User: The target is Mediator of RNA polymerase II transcription subunit 21 from Fusarium: MAPFMDLYNQILSLLIQLRRSIKETKRTYPGAFNRNPDDRSGTIIPTPTEMAALVEHMLQVGPLVDALVIIATEDWDRRLAQDHRRQFLLLQEEVLQMLQDLKKLESTNQGNDGPSAGTVD

The starting binder is an antibody Fv: VH: EVQLVQSGAEVKKPGSSVKVSCKASGGTSDEITISWVRQAPGQGLEWMGGIMPALGSTNYAQKFQGRVTITADESTSTAYMELSSLRSEDTAVYYCARVERVDGNFYIESWGQGTLVTVSS VL: NFMLTQPHSVSESPGKTVTISCTRSSGNDKSAPIYWYQQRPGSAPTTVIYRDTNLPSGVPDRFSGSIDSSSNSASLTISGLKTEDEADYYCQSQDVSLNSEVFGGGTKLTVL

Folding the sequences together gives this model.
């Protein structure tokens, strides 16, 4: 068993977990990430703890992908490492977009009456 | 053991499209890939493409790029393969196959029963 | 293009040993693993070897896989041949440059 495949499988598990967390967060808070412009009801947003956990998860994976690329000595292993890197970059962009969407909601709520539009669990 | 059950045989006209389903039961790993492989009458096996449902990532054989679309629905454990612009040479049995990772290795754990698609005028 | 070449057919008597070769075309990634599938007439394929030499649960240990890096080839060996071993056998590997799966052309094994 090569150390490469152990690390590859570790990263794969983290990518799957991260992607599922992103999907679950978007499903739980649809108004936060795909807001209907005509909806003026309060928007429920993720808690700071939920978002910090997502960001921490995302930040765990990058150095592991870099390590995987470094230890890839065969062409097939390098391809596998690049596949993980590509998937990580897609998920990273998605998390960064979610953070940007929340920042826009905070600006909108501060500009509107009633800061309690987002009741948070 | 994982079981893969595919949709029934289809007869199609040239220029049309076909969508074959592949429903999985009994699987426990998040780290699976569903591959699609076809076999023309009297011919060998030909890989068409695959999907890792947990990541939503797809990969297509160059021969089928632009004509094949592979999707998955995790909530129903079902993968789909759609082949467009059908020609008579697309007449084949279409198989789905489940690739699973165990202890740092991965292999095809099971194959579907096959779906005959006949393209004729 | 990446190709896996197999003999078209092999035959041998019950109780004997047969070896089926699978040769990668030149310039291919030799590190990609080799898989072997058995397909009986009218049936879907089943896996008999994964990652070069490994036997899935339920596959008889008279099946074995091997790699010969010097000839850029893999082999499936079946000892103690039985009539139920009569089938088509396919090797499979991956093309690194195209990120795709490639099957050999298949070998028809006739027993007796």
């Amino acid at each position: 068993m090569a150390p490469f495949m152990d690390l590859y499988n570790q990263i794969l598990s983290l990518l799957i977990q991260l992607r599922r967390s992103i999907k679950e967060t978007k499903r739980t808070y649809p108004g936060a990430f795909n807001r209907n412009p005509d909806d003026r009801s309060g928007t429920i947003i993720p808690t700071p703890t939920e978002m910090a956990a997502l960001v921490e998860h995302m930040l765990q994976v990058g150095p592991l992908v870099d390590a995987l690329v470094i230890i890839a000595t065969e062409d097939w292993d390098r391809r596998l490492a690049q596949d993980h890197r590509r998937q990580f970059l897609l998920l990273q962009e998605e998390v960064l977009q979610m953070l940007q969407d929340l920042k826009k909601l905070e600006s909108t709520n501060q500009g509107n009456d009633g800061p309690s539009a987002g009741t948070v669990d | 053991e994982v079981q893969l059950v595919q949709s029934g045989a289809e007869v199609k006209k040239p220029g049309s499209s076909v969508k074959v389903s592949c429903k999985a039961s009994g699987g426990t790993s998040d780290e699976i890939t569903i591959s699609w492989v076809r076999q023309a009458p009297g011919q060998g096996l030909e890989w068409m493409g695959g999907i890792m449902p947990a990541l939503g990532s797809t990969n297509y054989a160059q021969k089928f790029q632009g004509r094949v679309t592979i999707t998955a629905d995790e909530s129903t454990s079902t993968a789909y393969m759609e082949l467009s612009s059908l020609r008579s040479e697309d007449t084949a049995v279409y198989y789905c196959a489940r690739v699973e990772r165990v202890d740092g290795n991965f292999y095809i754990e099971s194959w579907g029963q096959g779906t005959l698609v006949t393209v004729s005028s | 293009n990446f190709m896996l070449t197999q003999p078209h057919s092999v035959s041998e008597s019950p109780g004997k040993t047969v070896t089926i070769s699978c040769t990668r075309s030149s310039g291919n990634d030799k590190s990609a693993p080799i898989y072997w599938y058995q397909q009986r007439p009218g049936s879907a394929p089943t896996t008999v070897i994964y990652r070069d030499t490994n036997l899935p649960s339920g596959v008889p240990d008279r099946f074995s896989g091997s790699i010969d890096s010097s000839s850029n080839s893999a082999s499936l060996t079946i000892s103690g041949l039985k009539t139920e071993d009569e089938a088509d056998y396919y090797c499979q590997s991956q093309d690194v440059s195209l990120n795709s799966e490639v099957f050999g052309g298949g070998t028809k094994l006739t027993v007796l």

Where do they meet?

Advisor: On a helical surface of the target. Binder residues carry a VH or VL label, target residues carry none, and numbering is sequential along each chain. VH E31, M52, A54 and L55 cover a hydrophobic patch formed by the target's L12, L15 and I16. Beside it, R19 hydrogen-bonds to the CDR-H2 backbone, VH D30 pairs with R20, and framework VH E74 pairs with R20 and K23. VH R101 rests against N9, while VL P33, Q94 and V96 gather around the target's W76.

All structures and outcomes here are computed, and none is confirmed by experiment. Each mutant is compared with the template, the best design so far.

User: How would VL V96L change engagement with the target?

Advisor: It weakens predicted engagement. The valine in CDR-L3 lies against W76 and R79. Leucine is also hydrophobic, but longer and differently branched. The mutant cannot be placed reliably on the target, so the cause is unclear.

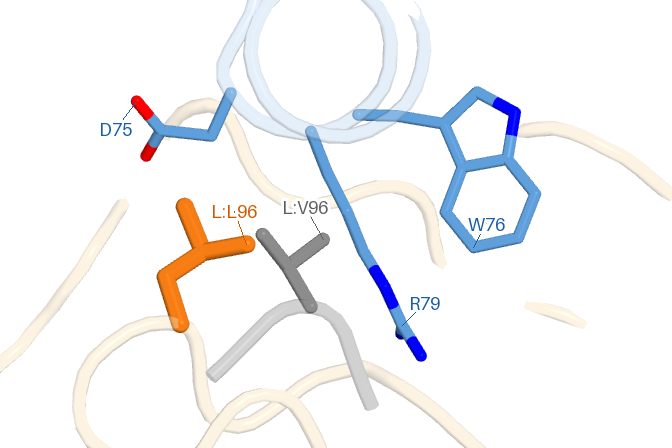
VL V96L near target D75, W76 and R79, with the old side chain gray, the new one orange and target residues blue. In every panel, a dashed line is a polar contact in that particular model; the text counts only contacts that most of the models share.

User: Does VH D30Q + R101L make the association less stable?

Advisor: Yes, the modelled association is less stable. Glutamine lacks the charge behind the salt bridge from VH D30 to R20, and leucine offers no polar group to N9. Either could matter, but the mutations come together and yield no dependable pose.

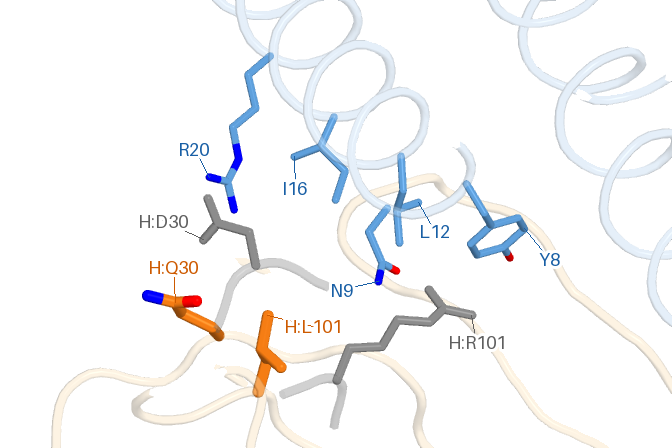
VH D30Q + R101L laid onto the template's pose, with target Y8, N9, L12, I16 and R20.

User: True or false: VH D30F + D103E makes a weaker binder.

Advisor: True, it is predicted to be weaker, and its placement is uncertain. VH D103 has no steady contact to lose, so suspicion falls on removing the acid opposite R20, though that change is not isolated.

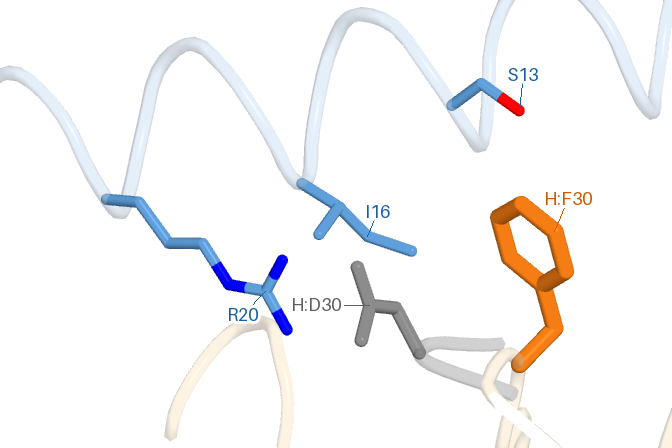
VH D30F with target S13, I16 and R20.

User: If VH R101T + VL S31D + VL N99S were made, would binding suffer?

Advisor: Yes, binding is expected to suffer. In the template, VH R101 meets N9, VL S31 meets the target's E74, and VL N99 grazes R79 and D83. An aspartate beside that glutamate might be repelled, but there is no trustworthy pose to check this against.

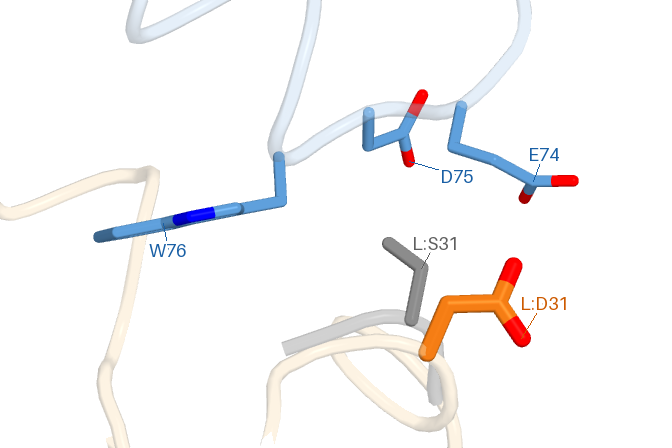
VL S31D laid onto the template's pose, with target E74, D75 and W76.

User: Is the VH E31F mutant worse at binding than the template?

Advisor: Yes, it is computed to be worse. The glutamate lies along L12 and I16, which might seem to invite a hydrophobic replacement. A rigid ring may fit less well than a flexible chain, though its contacts remain unresolved.

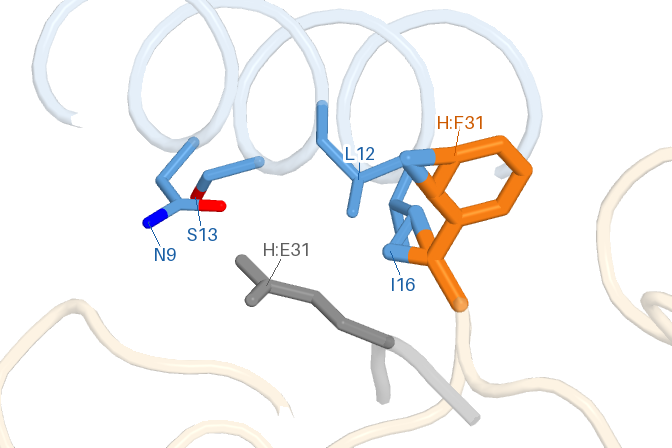
VH E31F with target N9, L12, S13 and I16.

User: What would VH A54L do to engagement?

Advisor: It weakens engagement in the prediction. The alanine touches I16 while its backbone hydrogen-bonds to R19. Leucine may be too bulky to keep the loop that close, but no reliable pose confirms it.

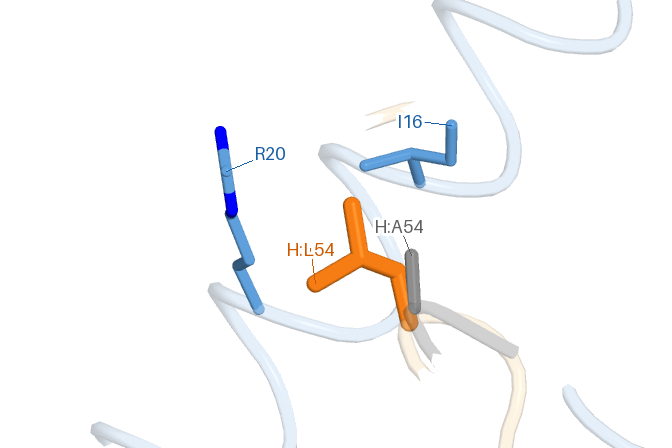
VH A54L with target I16 and R20.

User: Does VH R101L + VL D29I destabilize the association?

Advisor: Yes, predicted stability drops. In the template, VH R101 contacts N9, and VL D29 only brushes D75 and W76. The mutant has no clear placement, so contacts cannot say which mutation is responsible. The starting design remains the template.

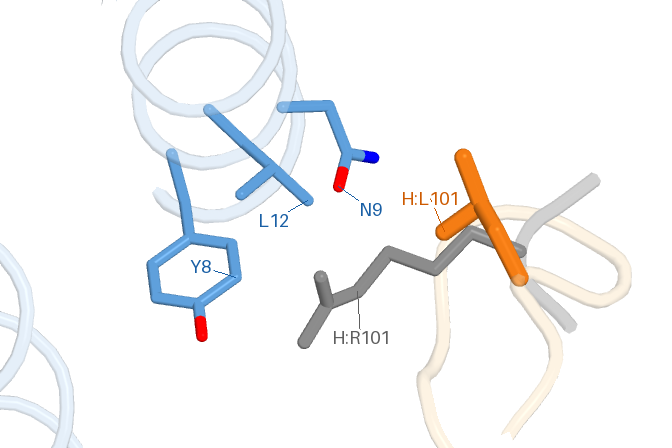
VH R101L with target Y8, N9 and L12.

User: True or false: VL Q94E weakens the binder.

Advisor: False, it is predicted to bind more strongly and becomes the template. Glutamate keeps the glutamine's contact with W76 and adds packing and a salt bridge with R79. Adding a complementary charge with little change of shape seems to outweigh the loss of packing between VH L55 and R19.

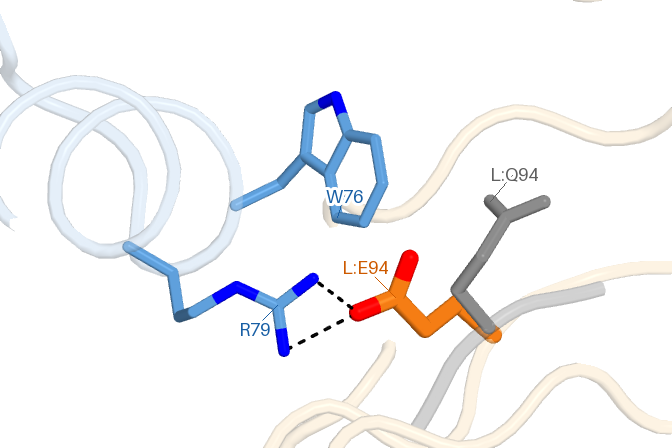
VL Q94E with target W76 and R79.

User: Would binding suffer with VH R101L + VL K30E + VL A32S?

Advisor: Yes, predicted binding suffers badly. The mutant replaces VH R101 at N9 and puts a polar serine where VL A32 meets W76, while VL K30 has no steady partner. No credible pose emerges, so the size of the drop is unexplained.

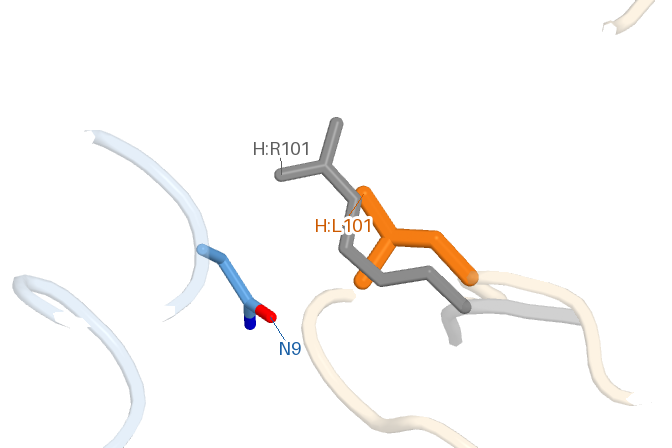
VH R101L laid onto the template's pose, with target N9.

User: Is VH G104K + VL N28K + VL R51S worse at binding than the template?

Advisor: No, it is predicted to be better, and all three mutations carry forward. VH G104 in CDR-H3 only skims M5 and N9. The lysine lies against M5, W76 and L80, makes a backbone hydrogen bond with W76, and forms a salt bridge with D77. VL position 28 still just grazes D75, and VL R51S gives up faint contacts with M5 and W76.

Elsewhere, R19 gains a hydrogen bond to the VH P53 backbone and a salt bridge to VH E74, and VH L55 reaches Q87. Packing is lost between VH R101 and N9 and between VH F106 and Y8. VH K104 plausibly helps, since its long carbon chain and charged tip suit a hydrophobic patch edged by an acid, but no mutant tests it alone.

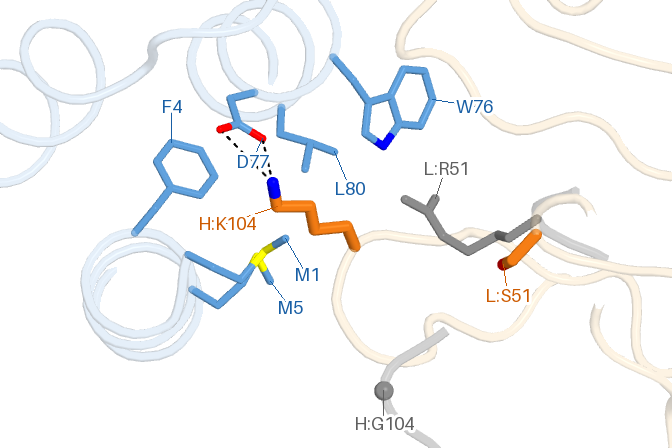
VH G104K + VL R51S, with the old binder laid onto the new pose, near target M1, F4, M5, W76, D77 and L80.

User: How would VH A54Q + VL A32F + VL V96Y affect engagement?

Advisor: Modelled engagement weakens. VH Q54 still touches I16 but loses the backbone bond to R19. VL F32 loses the alanine's contact with W76, while VL Y96 stays against R79. VH E31 gains a hydrogen bond to Y8, but the bridge from VH D30 to R20 breaks. All three side chains grow, so together they may disturb a close fit.

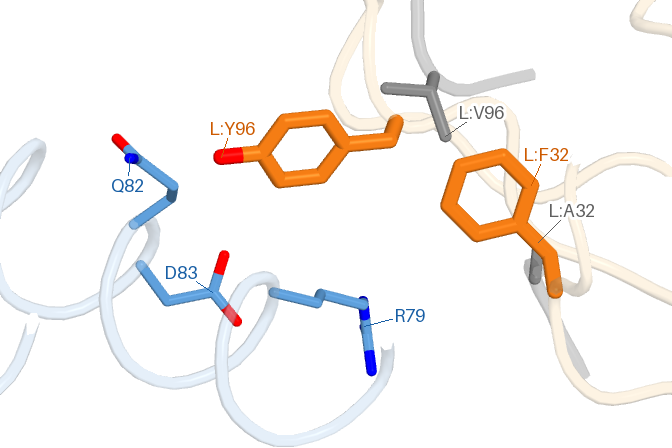
VL A32F + V96Y, with the old binder laid onto the new pose, near target R79, Q82 and D83.

User: Is the association less stable with VH A54G + R101Q?

Advisor: Yes, it is computed to be less stable. Glycine keeps the backbone bond to R19 but has no methyl group for I16. Glutamine keeps the hydrogen bond that VH R101 makes to N9 in this template, but loses its packing against Y8. The lost packing may be the cost, despite new contacts from VH D30 to I16 and VL N99 to R79.

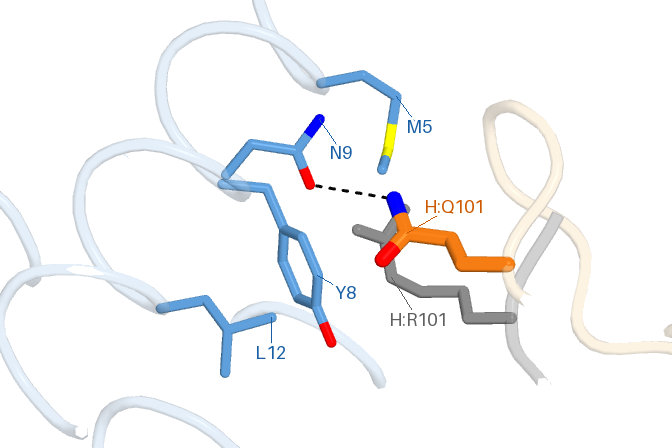
VH R101Q with target M5, Y8, N9 and L12.

User: True or false: VH S57A + VL D29I gives a weaker binder.

Advisor: False, predicted binding is stronger, and this mutant becomes the template. VH position 57 trades a hydrogen bond with Q87 for packing against it. VL position 29 has no steady contact before or after, so the contacts do not explain the gain. VL D29I also appears in an earlier losing pair, which shows how little a combined result says about one member.

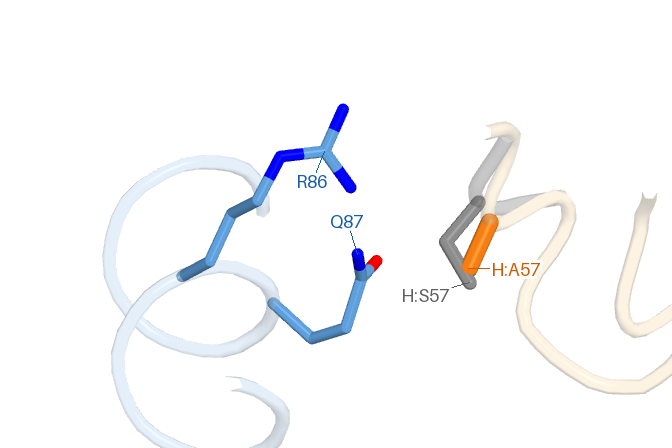
VH S57A with target R86 and Q87.

User: If VH E31R + M52R were made, would binding suffer?

Advisor: Yes, a large loss is predicted. VH R31 still touches L12 and adds a hydrogen bond to S13. VH R52 gives up the methionine's contact with L12 for a salt bridge with D83. VH D30 gains I16, while VH K104 loses L80. The new polar bonds apparently cannot repay the lost hydrophobic packing, and extra positive charge may be unwelcome near R19 and R20.

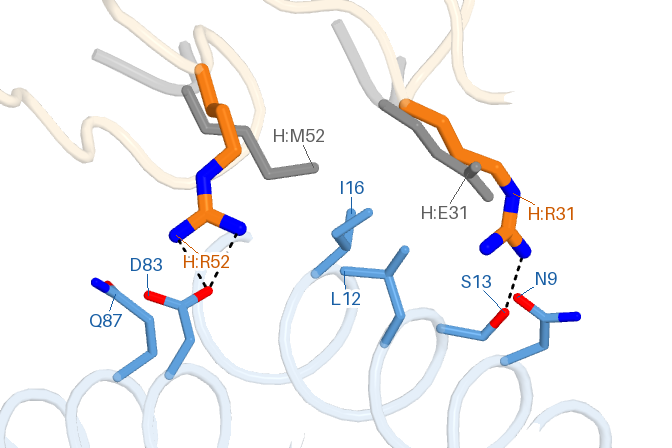
VH E31R + M52R with target N9, L12, S13, I16, D83 and Q87.

User: Does VH F106Y + VL A32S + VL V96L bind worse than the template?

Advisor: Yes, it is expected to bind worse. VH F106 sits against W76 and L80, whereas tyrosine hydrogen-bonds to Y8 instead. VL S32 hardly reaches W76, which the alanine contacts. VL L96 keeps R79 and adds W76, apparently without making up for those losses.

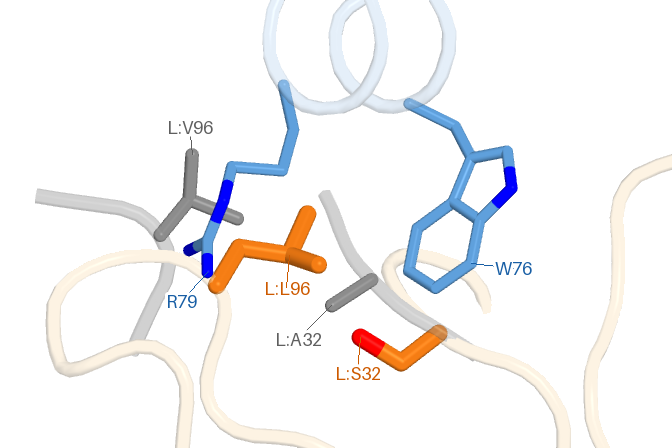
VL A32S + V96L with target W76 and R79.

User: Which design is best overall?

Advisor: The one carrying VH S57A + G104K and VL N28K + D29I + R51S + Q94E. Its predicted binding is far better than the starting design's, with moderate confidence in the modelled interface.

Its sequence is: VH: EVQLVQSGAEVKKPGSSVKVSCKASGGTSDEITISWVRQAPGQGLEWMGGIMPALGATNYAQKFQGRVTITADESTSTAYMELSSLRSEDTAVYYCARVERVDKNFYIESWGQGTLVTVSS VL: NFMLTQPHSVSESPGKTVTISCTRSSGKIKSAPIYWYQQRPGSAPTTVIYSDTNLPSGVPDRFSGSIDSSSNSASLTISGLKTEDEADYYCQSEDVSLNSEVFGGGTKLTVL

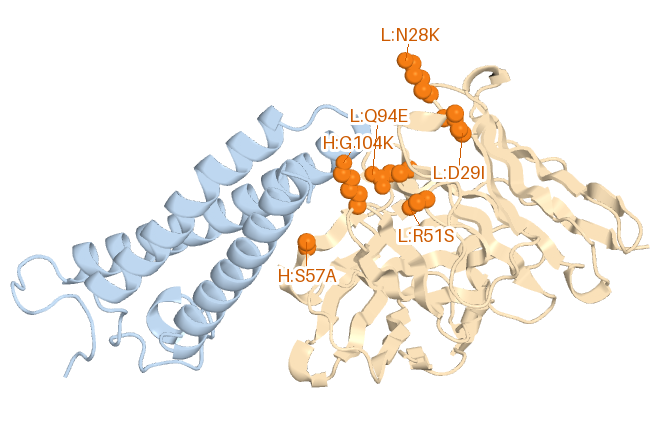
The final complex, with the target pale blue, the binder pale orange and side chains that differ from the start as orange spheres.

User: What does this target want from a binder?

Advisor: The predictions favor covered hydrophobic patches with complementary charges at their edges. Around L12, L15 and I16, that means flexible VH E31, hydrophobic VH M52 and L55, and small VH A54, with the CDR-H2 backbone bonded to R19. Acids at VH 30 and 74 suit the basic rim of R19, R20 and K23.

Around W76 and L80, they favor nonpolar VH F106, with compact VL A32 and P33 against the tryptophan. An acid at VL 94 facing R79 is the only improvement shown in isolation. The best design also has VH K104 reaching D77, VH R101 spanning Y8 and N9, VL V96 against R79 and VH A57 against Q87.

The predictions disfavor the bulkier VH E31F, VH A54L and VL V96L individually. Combined mutants also caution against replacing VH D30, VH R101 or VL A32, and against trading the hydrophobic packing of VH M52 or F106 for a polar bond.